User: How does this minibinder sit on its target, a DinB-like domain-containing protein from an unclassified Bacillus?

Target: MERNEIADHYTKYSEWLQSLKEMDETEWITPVSEGKWPPAAIISHIYFWDTFSLHERFPFIAKNAKLSPYPDFQEFNKEAEKFAASGISKEELLNKLLEIREEMKEFVNRQSDDMLDAPFYIGEHSLTLREYLADFTSHDLHHQEQIINCCR

Starting design: MVEEVIELFEDPEEAAEFFIEQLPEIHDSMYGAGLTLKATIEKAEELLEAIDRGEEGTEEKLRRILENIQAIFGNSVLRAVAEKKRQ

A model of the two together, with the target as the first chain:
Amino acid sequence: MERNEIADHYTKYSEWLQSLKEMDETEWITPVSEGKWPPAAIISHIYFWDTFSLHERFPFIAKNAKLSPYPDFQEFNKEAEKFAASGISKEELLNKLLEIREEMKEFVNRQSDDMLDAPFYIGEHSLTLREYLADFTSHDLHHQEQIINCCR
Amino acid sequence: MVEEVIELFEDPEEAAEFFIEQLPEIHDSMYGAGLTLKATIEKAEELLEAIDRGEEGTEEKLRRILENIQAIFGNSVLRAVAEKKRQ
């Protein structure tokens, strides 16, 4: 994924997140399909994982660095669900995510191409920040589809 | 927890087939793990090919796959696999 494609994604995704401020409050809390999360929980899930990346991944990425394992994803996601149901407003949750996304975009823009492609390790798996962000983009688009397809 | 998960399967072939089928569903549950999960699925596919060729050491290959999952995700992915298998 090229640097300009990463930047374009962050820009377009933030515009889409802003548009969710106009979403009906009933749709915001209604599961996108039976047994699935409502948009509120999906956005909280994105916020929690972005916070993990910004605080537990990005500061430690360096050539040949060994990074910590992922958190317990079942417990982590349950906390994100609780946060979405905590009484936080749609606008406040979206603003929190928009702020984190701006921080992530700024971090990426500060990285040289050499740092984007420097290998690091999680367990025995080698990856780069460029690859990590490509996976993020794919996951972002998946969640966007869930919300767009079920909710209007 | 590796040994617990191994014991849920009759043999390495059943385990590898299960990982290929079920690990993509876990991808939706966490950010930044897609390439790592894909690499794990590729190792499971390689294990199936080794089994088809009659290679030795397939039980050890399965163990290494699970140990690598544990090194990357802690016990959470192993727990999720066990939960899915027991259903």

Advisor: The binder's loop at 30–32 nestles Y31 among target H45, I46, W49, F136, H139, D140 and H143, while its backbone at 32–34 hydrogen-bonds to target D135. Surrounding helices cover target Y70 and F73. Every structure and outcome here is predicted from a modelled interface, not measured.

User: The first candidate is S76T/V77N. Both original residues touch target F73, and S76 also meets target D72.

Advisor: The modelled interface deteriorates. N77 gains hydrogen bonds to the target backbone, but binder R79 loses its salt bridge to target D72, and binder A80 leaves target F73. The losses may outweigh the gain.

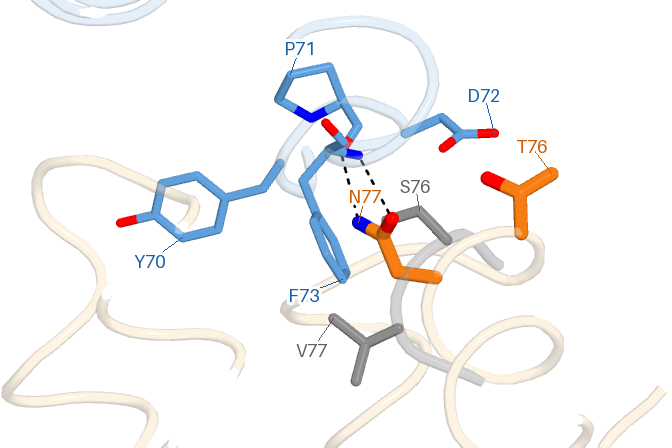
S76T/V77N near target D72 and F73, with the old binder overlaid on the new pose, old side chains gray, new ones orange and target residues blue. These views use one predicted model apiece and draw its polar contacts as dashes; some don't hold up in repeat predictions, and the text doesn't count them.

User: What about S29G/Y31F/F73I? S29 contacts target F73 and N77, Y31 hydrogen-bonds to target D140, and binder F73 rests on target Y70.

Advisor: Predicted affinity is far lower, and no reliable pose emerges. Losing tyrosine's hydroxyl could matter, but its effect is not isolated.

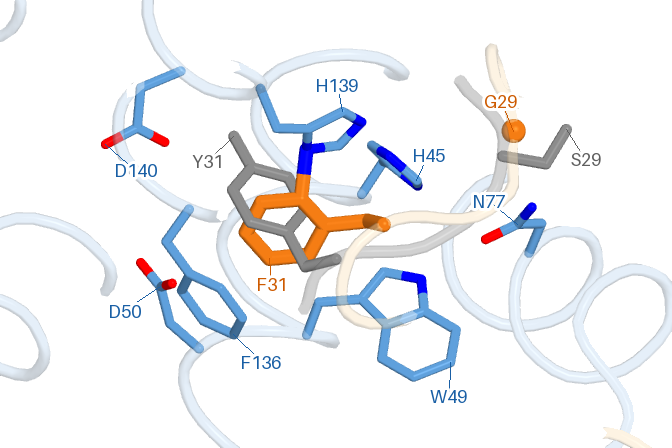
S29G/Y31F with target W49, N77 and D140.

User: And Y31S/S76Q/A80V? Y31 fills its pocket, while S76 and A80 lie against target F73.

Advisor: This is expected to hurt. Q76 adds hydrogen bonds to the target backbone, but S31 touches only target W49, probably leaving the pocket underfilled.

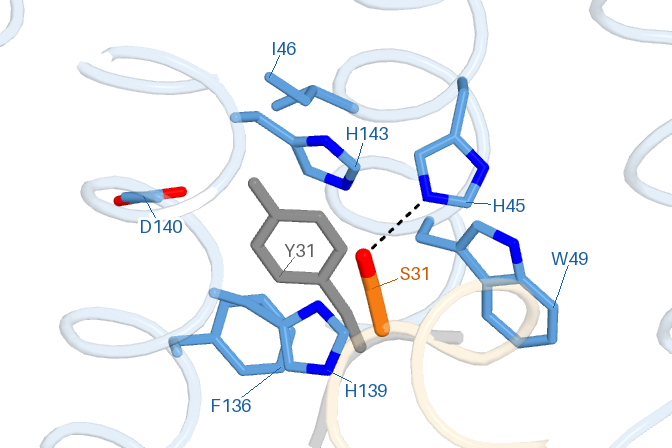
Y31S among target W49, F136, H139 and D140.

User: In G32A/V77A/A80E, G32's backbone bonds to target Y70 and D135, and the other two touch target F73. What happens?

Advisor: The modelled interface deteriorates sharply, with no dependable placement. The loop may need glycine's small size or backbone freedom, though the other replacements could contribute.

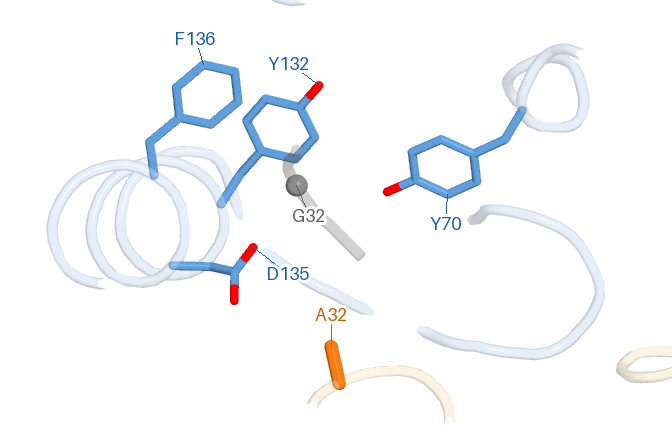
G32A overlaid on the earlier pose, near target Y70 and D135.

User: How about G32N/S76N, changing that glycine and the serine beside target D72 and F73?

Advisor: Predicted affinity is much lower, and the pose is again uncertain. This fits a need for glycine without proving it.

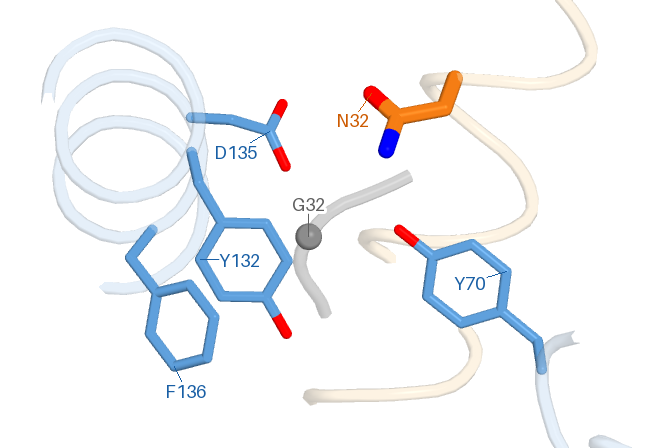
G32N overlaid on the earlier pose, beside target Y70, Y132 and D135.

User: Next is P24E/T36A. P24 has no lasting target contact, and T36 leans on target H125.

Advisor: The modelled interface improves, making this the best design so far and the base for further replacements. A36 keeps its contact and adds a backbone hydrogen bond to target H125, which binder I72 now touches too. A smaller side chain may allow a closer approach, though E24 could contribute.

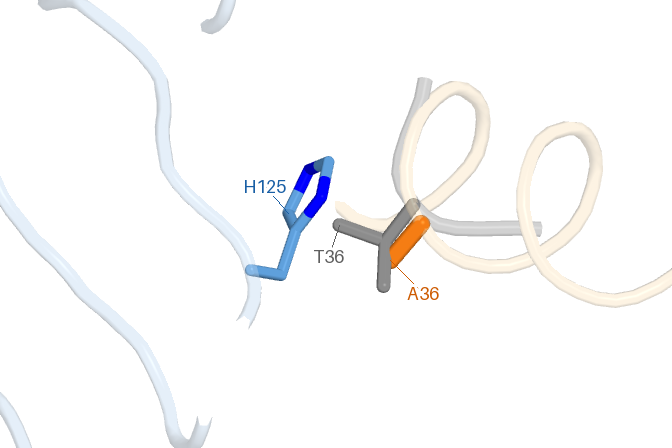
T36A beside target H125.

User: What of A36V/I72L/F73L? A36 bonds to target H125, I72 contacts target Y70, I122 and H125, and binder F73 meets target Y70.

Advisor: It is expected to hurt badly. V36 loses the backbone bond to target H125. L72 touches target G123 and H125, but loses isoleucine's backbone bond to target Y70. Shape seems to matter here beyond hydrophobicity.

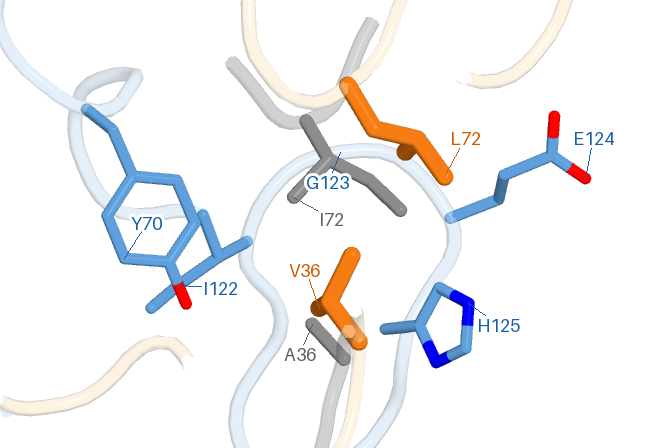
A36V/I72L with target Y70, I122 and H125.

User: And I26V/S29A? Both residues touch target F73, and S29's backbone bonds to target N77.

Advisor: Predicted affinity is lower. The same contacts persist, so they do not explain the decline.

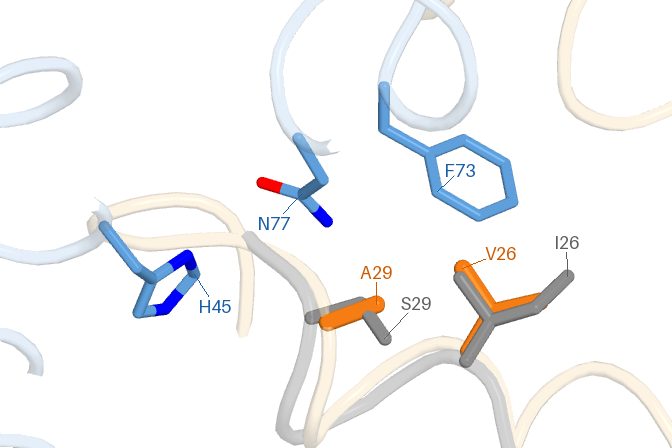
I26V/S29A near target F73 and N77.

User: Consider H27I/L35P/A71G. L35 rests on target E131, H27 grazes target H139, and A71 brushes target P69 and G123.

Advisor: Predicted affinity is higher, and this becomes the best design so far. P35 now lies against target D135, while I27 and G71 remain peripheral. The backbone may settle more comfortably, but no single replacement can take the credit.

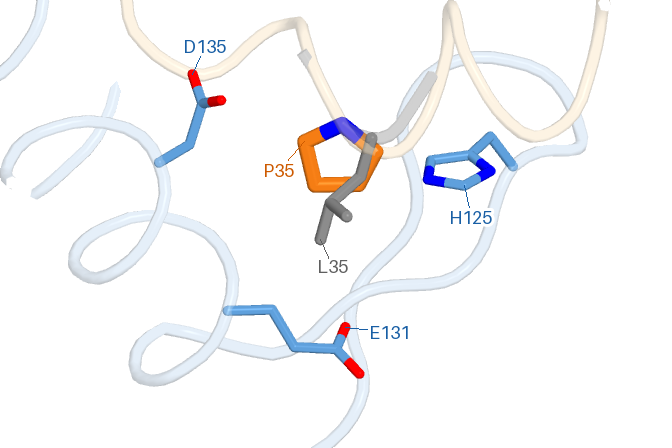
L35P with target H125, E131 and D135.

User: What does E49K/R53E do? Neither residue has a steady partner on the target.

Advisor: The modelled interface is essentially unchanged, probably because the new residues also lack steady contacts. These replacements are not kept.

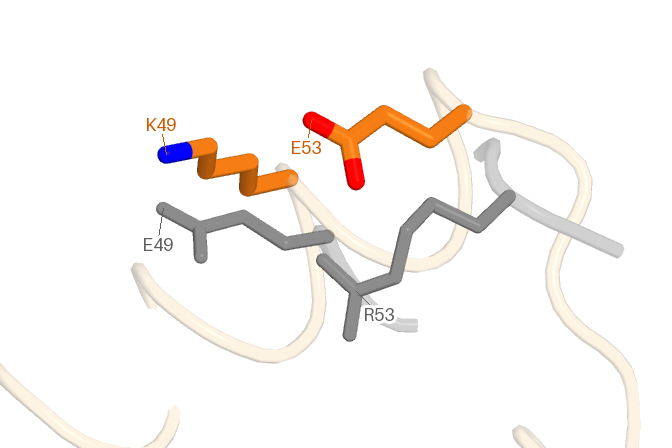
E49K/R53E, with no target residue near enough to draw.

User: How does G32L/A33E/A80M fare? G32 and A33 both engage target Y70 and D135, and A80 touches target F73.

Advisor: The modelled interface deteriorates greatly. L32 touches target W49 but loses both backbone bonds, and M80 shifts to target Q74. E33 puts a negative charge near target D135, so repulsion may compound a distorted loop.

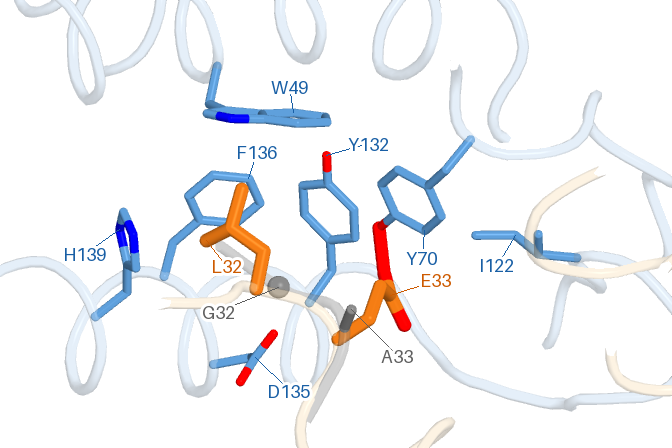
G32L/A33E near target W49, Y70 and D135, with the old binder overlaid on the new pose.

User: And I27H/P35G? I27 skims target H139, and P35 contacts target D135.

Advisor: Predicted affinity stays about level, so the best design so far stands. H27 and G35 make only faint contacts, suggesting that neither isoleucine nor proline is essential.

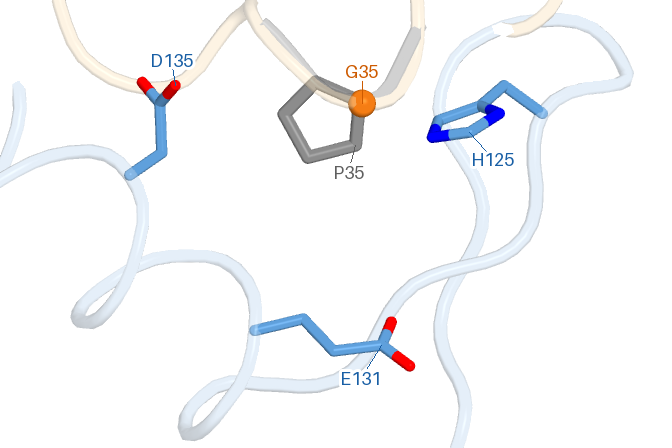
P35G beside target H125, E131 and D135.

User: What about N68Y/F73Y? N68 now just grazes target E124, and binder F73 lies on target Y70.

Advisor: This is expected to hurt. Y68 gains contacts with target E124 and H125, and Y73 keeps its partner. However, binder D28 and S29 lose their packing against target H142 and F73, respectively, so gains at one edge may unseat another.

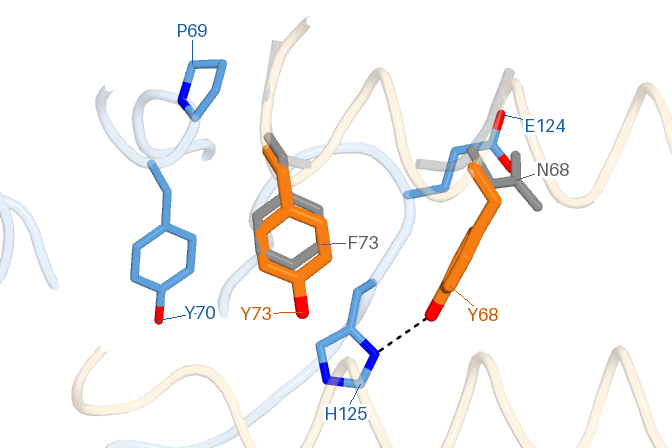
N68Y/F73Y with target Y70, E124 and H125.

User: Then M30N/A33M/A80N? M30 spans target W49, Y70 and F73, A33 engages target Y70 and D135, and A80 meets target F73.

Advisor: Predicted affinity is far lower. Of those three rings, N30 retains only target F73, and binder positions 33 and 34 lose their backbone bonds to target D135. Lost hydrophobic cover and crowding by M33 are plausible causes.

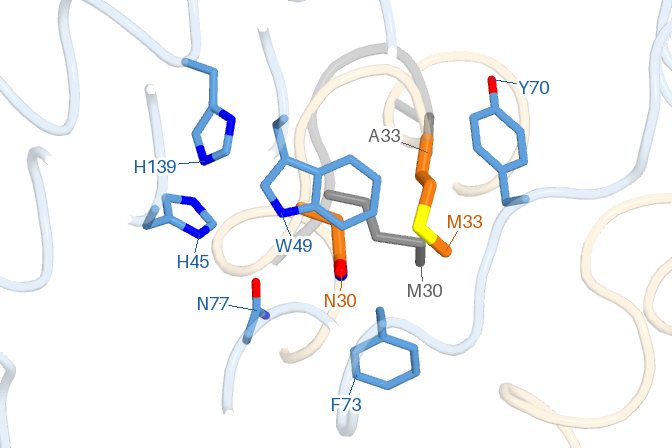
M30N/A33M among target W49, Y70 and F73.

User: What happens with S29I/I72K? S29 contacts target F73 and N77, while I72 sits against target Y70, I122 and H125.

Advisor: The modelled interface deteriorates, although I29 reaches target W37. K72 keeps the backbone bond to target Y70 but no longer packs against it, and binder M30 loses its bond to target H139. Lysine may suit this nonpolar patch poorly.

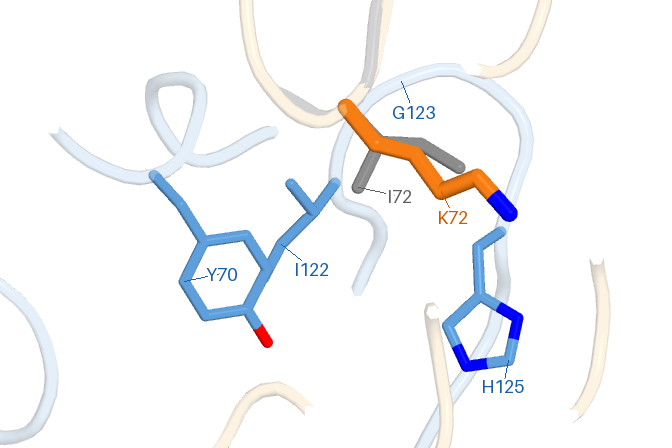
I72K beside target Y70, I122 and H125.

User: And M30K/Y31A/A80V? M30 covers three target rings, Y31 occupies the pocket, and A80 touches target F73.

Advisor: It is expected to hurt severely. K30, A31 and V80 instead touch target H142, F73 and Q74, respectively. Removing both large loop anchors probably lets the binder slip.

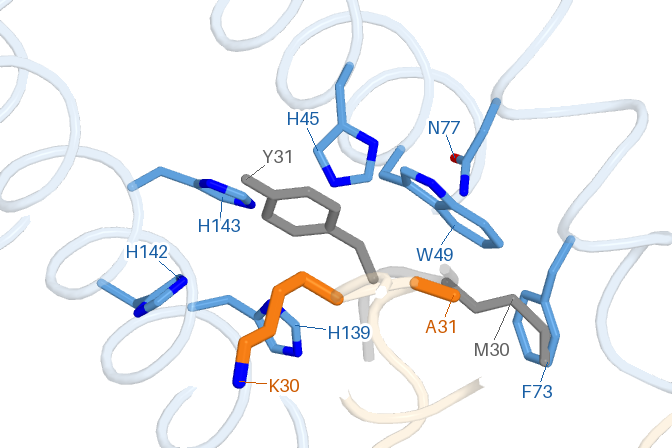
M30K/Y31A near target W49, F73 and H142, with the old binder overlaid on the new pose.

User: How about I26V/Y31D/R79T? I26 touches target F73, Y31 fills the pocket, and R79 pairs with target D72.

Advisor: Predicted affinity is lower. D31 hydrogen-bonds to target H45 and H143 but contacts less of the pocket, and T79 loses the salt bridge. The new polar bonds apparently cannot cover the combined losses.

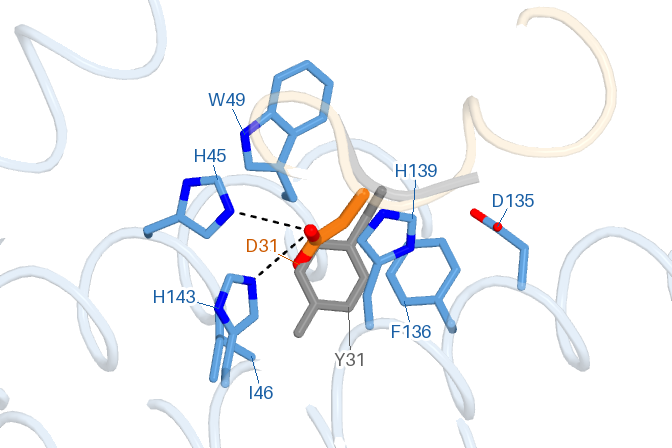
Y31D among target H45, W49 and H143.

User: Which design comes out best, and what does this target want?

Advisor: The best carries P24E/H27I/L35P/T36A/A71G, with a confidently modelled interface and much higher predicted affinity than the start.

Final design: MVEEVIELFEDPEEAAEFFIEQLEEIIDSMYGAGPALKATIEKAEELLEAIDRGEEGTEEKLRRILENIQGIFGNSVLRAVAEKKRQ

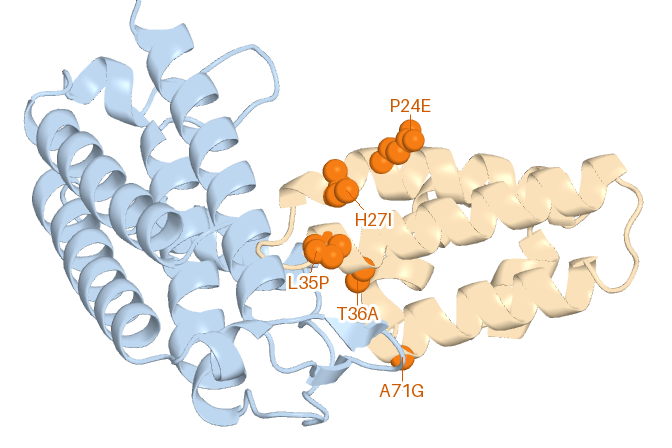
The final complex, with the target pale blue, the binder pale orange and side chains changed from the start as orange spheres.

The predictions favor preserving the binder's central loop: hydrophobic M30 across the target's aromatic rings, Y31 filling the pocket and bonding to target D140, and small G32, A33 and G34 offering their backbones to target D135. Around it, they favor alanine at 36 beside target H125, and binder I72 and F73 against target Y70. Binder I26, S29, V77 and A80 cover target F73, while binder R79 pairs with target D72. Binder positions 27, 35, 49 and 53 appear more tolerant.

Because the replacements come in groups, these preferences are inferences. They argue against shrinking binder Y31, adding bulk at 32, 33 or 36, placing negative charge beside target D135, or trading hydrophobic cover for extra hydrogen bonds.